The target is an HPt domain-containing protein from Roseimicrobium, and the sequence used here may be a single domain of it. Its binding site is largely helical, with nonpolar side chains lying among acidic, basic and polar ones. The binder is a nanobody of 118 residues, numbered sequentially along its chain, as is the target.

Target sequence: MSATQPAVVDEDQFLQCLTGETEIDQDLLLLSMTQCEEALAAMSQALHSGNDAAWLQATHRARGFCGTMGFARAAHLWNIAEFEAKTPEARSESMAVIRNTVEELRAELRARGYEIPDTCISPS

Starting nanobody: QVQLVESGGGLVQPGGSLRLSCVASGFDFIFAMQNWFRQAPGKEREFVAGVIEFDDRIYYADSVKGRFTVSRDDAKNTVYLQMNSLKPEDTGVYYCKRFGGPDRSALWGQGTQVTVSS

Backbone model:
């Protein structure tokens, strides 16, 4: 199998997640981007603390969520982060690639007319 | 195998109540979303209410807010739709839809008929 990358969004799976109610779908997609950003933050914390279990938990959760929402490219990259990124260097590289893909997803959702801020996680 | 089974439909008078159940089996996911849809004769399916199982967020269509309530029993893998103050406009087949899983495909139940008539 080649290293061909999935589309950013699996159209059929993505549309199946939508309710058809504009306000609800807007909130759902904002929540889903928040989940992606929270996963990256958890992965960063796990990497810096050397906590392998926390890394696996965060990547596993993100892969599952993205697969459900039809975020196919992100799900693929989180699969690699979960099962193939074993060293701190590989994990750091996987995070950088996933960050870029989350930005592609943000742009895709914006292009579809959804209001997605530059940062969905609220600062505390 | 993964299955969704709706129950609780029936014939009621306007102002009456019904409680629908959707029981899921064979479901093996970290995240799931479950929505209720309904379809009146000659109309397209429309969203009624939904719950995101990993986040306590519950959504309602405007037409049912204040009259319908979603609840869950996680031990029984069941989601309920309590329908109060029913109107003839609520008549239709009610479907539960659940998605999230290894195949990522949505799963629909076979539907349960709700008829609100004098």
């Amino acid at each position: 199998m080649s290293a061909t990358q999935p589309a950013v969004v699996d159209e059929d799976q993505f549309l199946q997640c939508l309710t058809g109610e504009t306000e609800i779908d807007q909130d759902l997609l904002l929540l889903s981007m928040t989940q992606c950003e929270e996963a990256l933050a958890a992965m960063s914390q796990a990497l810096h603390s050397g906590n392998d279990a926390a890394w696996l938990q965060a990547t596993h959760r993100a892969r599952g969520f993205c697969g459900t929402m039809g975020f196919a490219r992100a799900a693929h990259l989180w699969n690699i982060a979960e099962f193939e990124a074993k060293t701190p260097e590989a994990r750091s590289e996987s995070m950088a690639v996933i960050r870029n893909t989350v930005e592609e997803l943000r742009a895709e959702l914006r292009a579809r007319g959804y209001e997605i801020p530059d940062t969905c996680i609220s600062p505390s | 195998q993964v299955q969704l089974v709706e129950s609780g439909g029936g014939l009621v008078q306007p102002g009456g109540s019904l409680r629908l159940s959707c029981v899921a089996s064979g479901f093996d996911f970290i995240f799931a979303m479950q929505n209720w849809f309904r379809q009146a004769p000659g109309k397209e399916r429309e969203f009624v209410a939904g719950v995101i199982e990993f986040d306590d967020r519950i959504y309602y269509a405007d037409s049912v807010k204040g009259r319908f309530t979603v609840s869950r029993d996680d031990a029984k893998n069941t989601v309920y739709l309590q329908m109060n103050s029913l109107k003839p406009e609520d008549t239709g087949v009610y479907y539960c839809k659940r998605f999230g899983g290894p195949d990522r495909s949505a799963l629909w139940g076979q539907g349960t008929q709700v008829t609100v008539s004098s």

All structures and binding outcomes described here come from computation, not measurement. Each design is made from, and compared with, the best one so far, called the reference. Mutations are always in the nanobody.

D55V, in CDR2, is predicted to be strongly beneficial. The aspartate lies against target L31, and valine keeps that contact while also reaching target Q35. Nanobody F31, M33 and F54 gain contacts with target H60, T68 and R61, respectively. A likely explanation is that a leucine surface suits a nonpolar neighbor better than a carboxylate, which is costly to strip of water. This design becomes the reference.

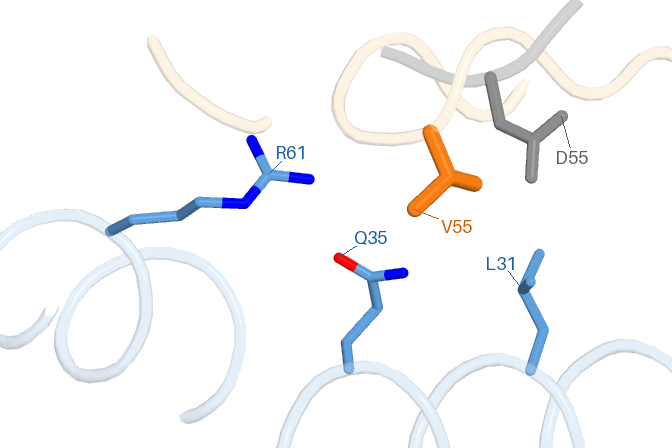
D55V with target L31, Q35 and R61; in the close-ups, the old side chain is gray, the new one orange and target residues blue. In every panel, a dashed line is a polar contact in that particular model; the text counts only contacts that most of the models share.

I52V, also in CDR2, is expected to help. Both side chains touch target L28, but with the shorter one, nanobody Y59 reaches L28 too and F54 meets target T68. Nanobody V55 loses target Q35, and A106 loses a backbone hydrogen bond to target Q16. Removing one carbon may let the neighboring rings settle closer. The mutation is carried forward.

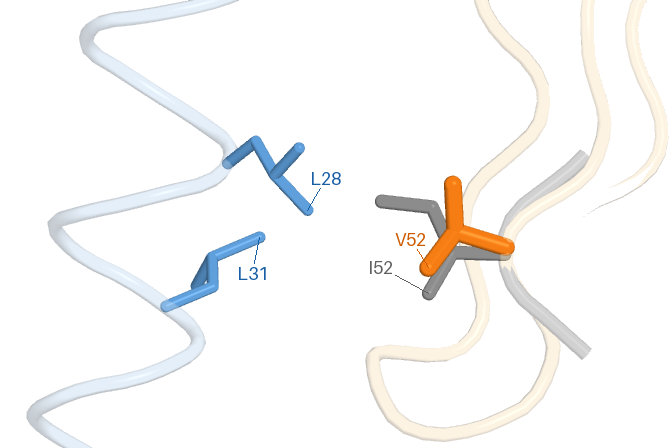
I52V with target L28 and L31.

The predicted effect of S105G is neutral. Neither serine nor glycine makes steady contact with the target from this CDR3 position, so serine stays.

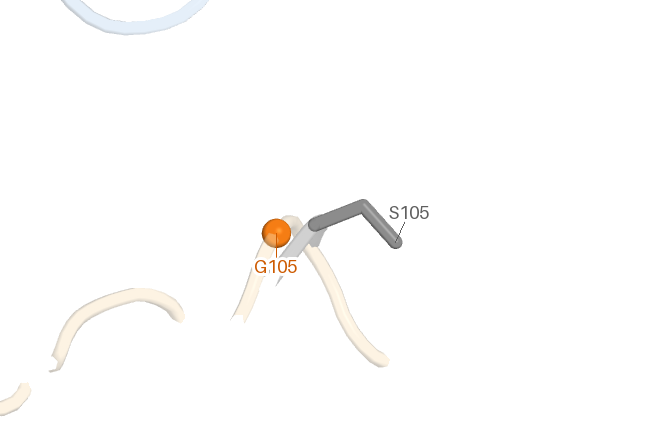
S105G, with no target residue close enough to be drawn.

V52F+E53S is computed to make little difference. Phenylalanine keeps target L28 and adds T19, while position 53 has no steady partner before or after. Nanobody F54, V55 and A106 gain contacts, but F31 loses those with target R61, G64 and T68. Gains and losses may cancel, and the pair is not kept.

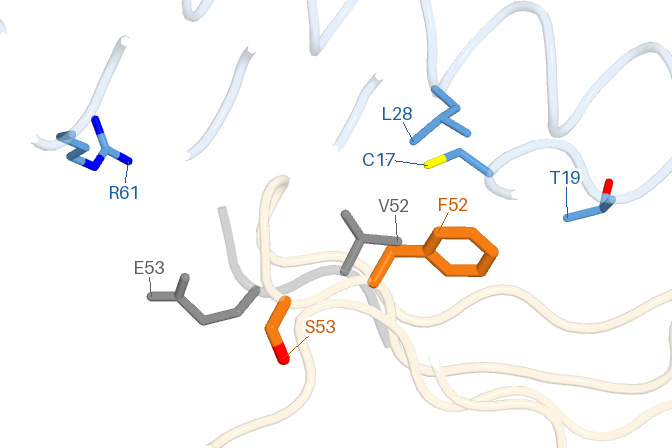
V52F+E53S with target C17, T19, L28 and R61.

F54D is predicted to weaken binding. The CDR2 phenylalanine rests against target F65, T68 and M69, with a backbone hydrogen bond to target R61. Aspartate trades these for a salt bridge to R61, and nanobody F31 and V52 also lose contacts. An ion pair apparently cannot make up for uncovering this mostly nonpolar patch, and F54 is retained.

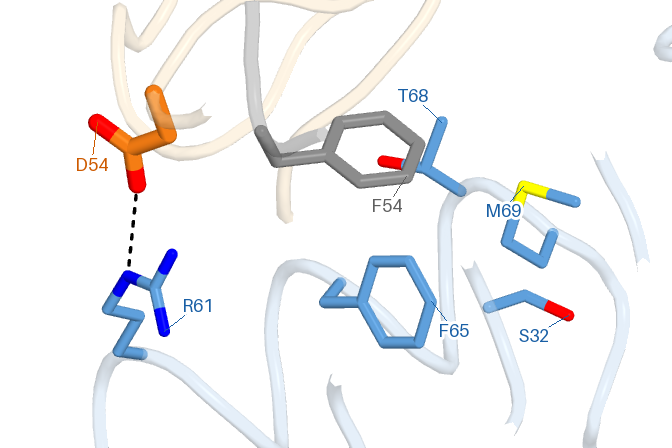
F54D with target S32, R61, F65, T68 and M69.

V52F+Y59L is computed to be unfavorable. F52 again touches target T19 and L28. The CDR2 tyrosine spans target I24, D27 and L28 and hydrogen-bonds to D27, whereas leucine reaches only I24. Contacts with target T68 are lost, and nanobody E46 and D62 come near the like charges of target E21 and E23. Since V52F also appears in a neutral pair, the missing tyrosine is the likelier cause, though it is not isolated. The reference stands.

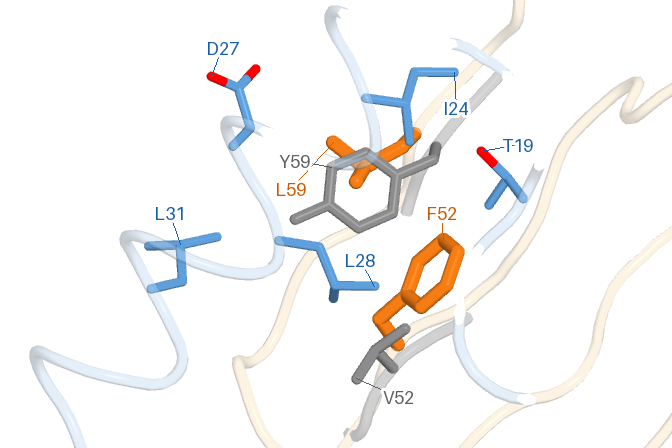
V52F+Y59L with target T19, I24, D27, L28 and L31.

F31M, in CDR1, is predicted to be neutral. Like phenylalanine, methionine lies along target R61, G64 and F65 and makes a backbone hydrogen bond to target T68. The aromatic ring seems dispensable, but with no gain the mutation is set aside.

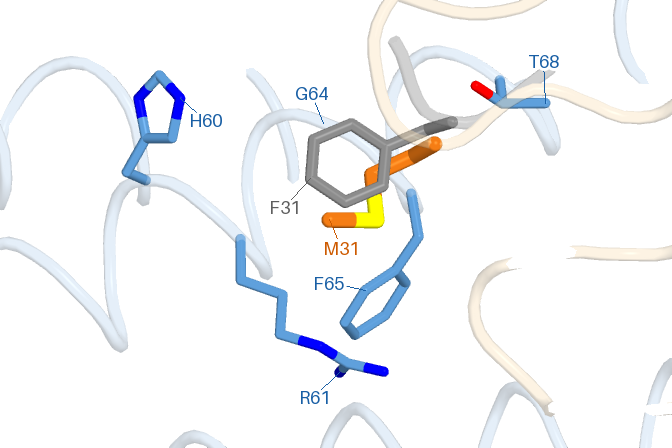
F31M with target H60, R61, G64, F65 and T68.

F31W is expected neither to help nor to hurt. Tryptophan keeps none of the phenylalanine's steady contacts, and nanobody A32 picks up target T68 as F54 loses it. That so much can go without penalty suggests that the contacts at position 31 contribute little. The reference is unchanged.

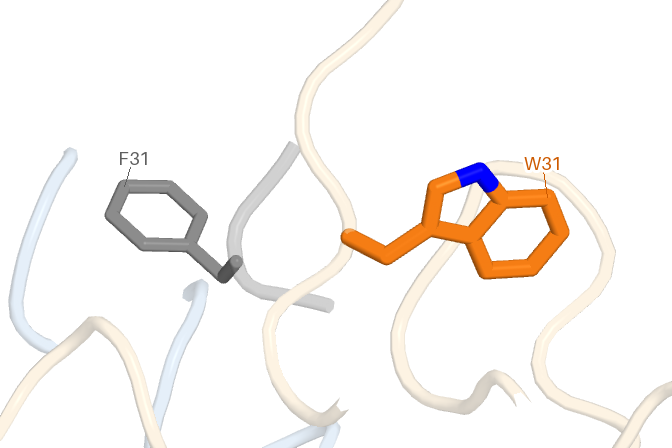
F31W, with the old binder laid onto the new pose and no target residue close enough to be drawn.

For V52L, the predicted effect is negative. Leucine touches target L28 just as valine does, but nanobody M33 and F54 lose target T68, despite new contacts elsewhere with target Q35 and Q16. Size alone is a poor explanation, since phenylalanine is tolerated alongside E53S. The shape at position 52 may instead govern how its neighbors sit. Valine remains.

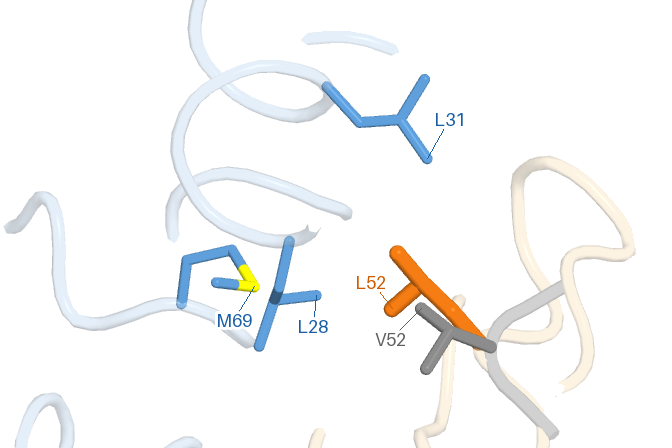
V52L with target L28, L31 and M69.

F31E+F99V is predicted to strengthen binding. Glutamate keeps the backbone hydrogen bond to target T68 but gives up R61, G64 and F65. In CDR3, valine retains target Q16 without the phenylalanine's reach to C17 and T68. Nanobody A106 gains target Q16, while M33 loses T68. These mostly reduced contacts do not explain the improvement, and neither mutation can be credited alone. Both enter the reference.

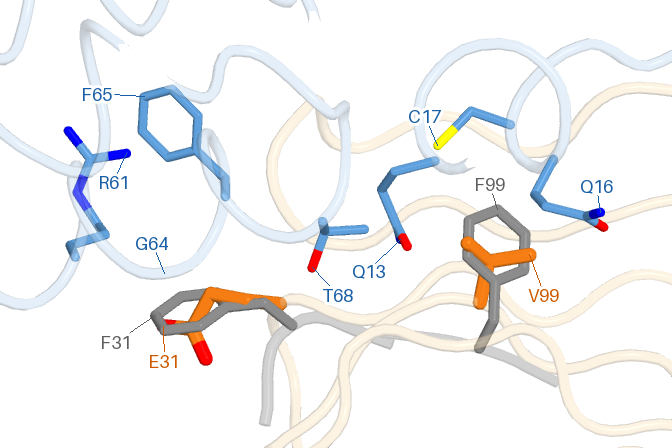
F31E+F99V with target Q13, Q16, C17, R61, G64, F65 and T68.

S105H is computed to have no appreciable effect. Serine and histidine each only graze target Q13. As with glycine, the position seems too peripheral to matter, and the mutation is not adopted.

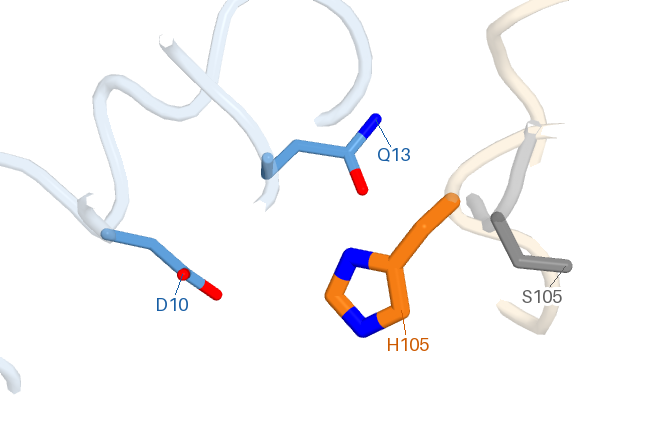
S105H with target D10 and Q13.

With R104Y, in CDR3, the predicted effect is neutral. Tyrosine preserves the arginine's backbone hydrogen bond to target Q13 and its contact with G67, and removes a positive charge near target R63. Any repulsion there appears to be mild, and arginine stays.

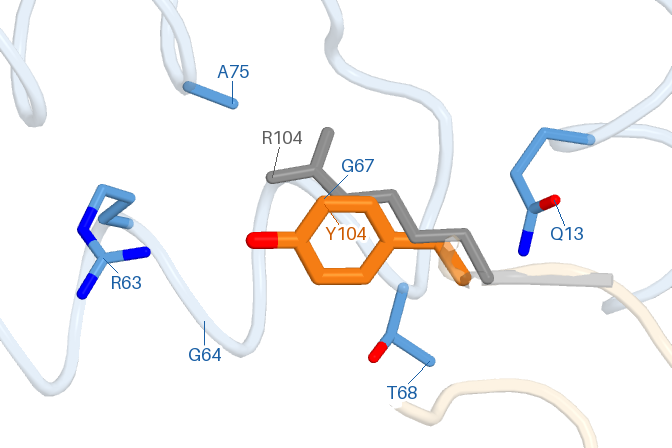
R104Y with target Q13, R63, G64, G67, T68 and A75.

F29L is expected to leave binding about the same. Neither side chain steadily engages the target from this CDR1 position, and the reference keeps phenylalanine.

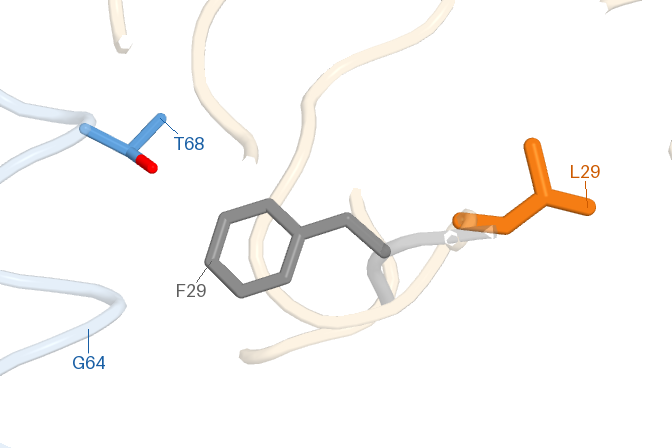
F29L with target G64 and T68.

Y59E+A106S is predicted to be strongly deleterious. Glutamate still touches target I24, but loses the tyrosine's contacts and hydrogen bonds with D27 and the backbone of L28, and places a negative charge beside D27. Nanobody R57 loses its salt bridge to that aspartate, and F54 loses target T68. Serine at 106 keeps target Q16 and adds a hydrogen bond to it. Disruption around D27 is the more plausible cause, although the mutations are not separated. Neither is kept.

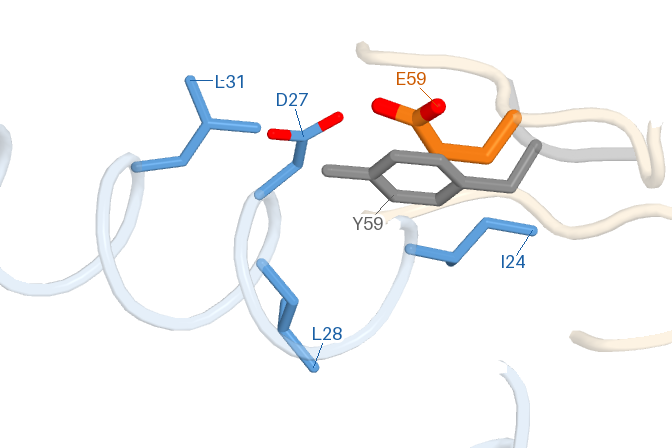
Y59E with target I24, D27, L28 and L31.

R57Y, in CDR2, is expected to hurt. Arginine forms a salt bridge with target D27 and lies against L31. Tyrosine touches target L28 and L31 but cannot replace the charge pair. Nanobody V52 also loses target L28, and F54 loses T68 and M69, suggesting that arginine helps position the whole loop. R57 is retained.

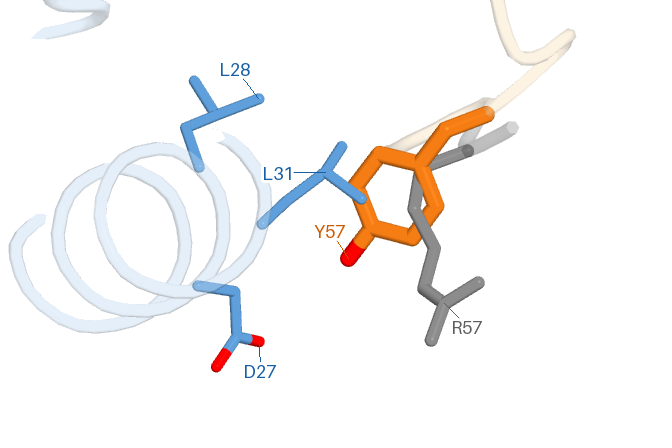
R57Y with target D27, L28 and L31.

R104K is predicted to be neutral. Lysine only brushes target Q13, giving up the backbone hydrogen bond, the contact with target G67 and the closeness to R63. Together with the tyrosine result, this suggests that little depends on position 104. The reference stays as it is.

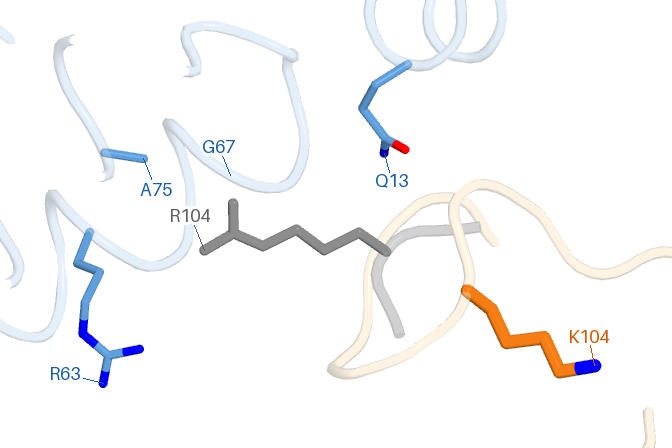
R104K with target Q13, R63, G67 and A75.

The best design overall carries F31E+I52V+D55V+F99V. It is predicted to bind far better than the starting nanobody, and its modelled interface is confident.

Final nanobody: QVQLVESGGGLVQPGGSLRLSCVASGFDFIEAMQNWFRQAPGKEREFVAGVVEFVDRIYYADSVKGRFTVSRDDAKNTVYLQMNSLKPEDTGVYYCKRVGGPDRSALWGQGTQVTVSS

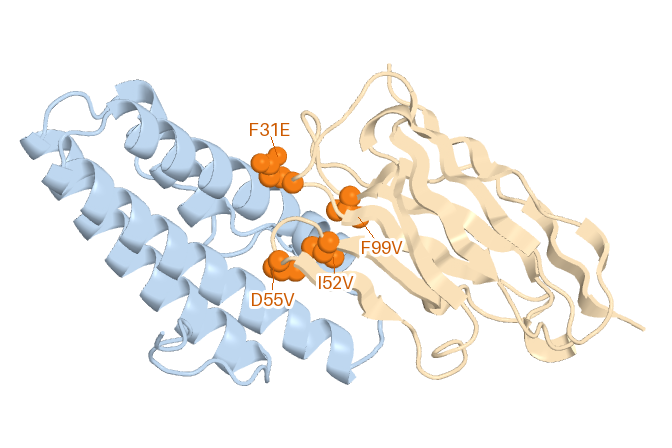
The final complex, with the target in pale blue, the binder in pale orange and side chains that differ from the start as orange spheres.

For this target, the predictions favor an interface carried by CDR2. They favor valine at nanobody position 52 against target L28, a nonpolar residue such as valine at 55 against L31, and a large hydrophobic group such as F54 over F65, T68 and M69. At target D27 they favor a positive partner, R57, together with Y59, whose ring also covers I24 and L28, although position 59 is changed only in pairs.

Around this core, nanobody F47 meets target T19, E21 and I24, M33 meets C17 and L28, and K97 hydrogen-bonds to Q16, but none of the three is varied. E31 and V99 are favored as a pair, while positions 29, 104 and 105 tolerate the substitutions tried. The predictions disfavor aspartate at 54 or 55, leucine or isoleucine in place of V52, and loss of the salt bridge at 57. An acidic side chain facing target D27 is probably best avoided too.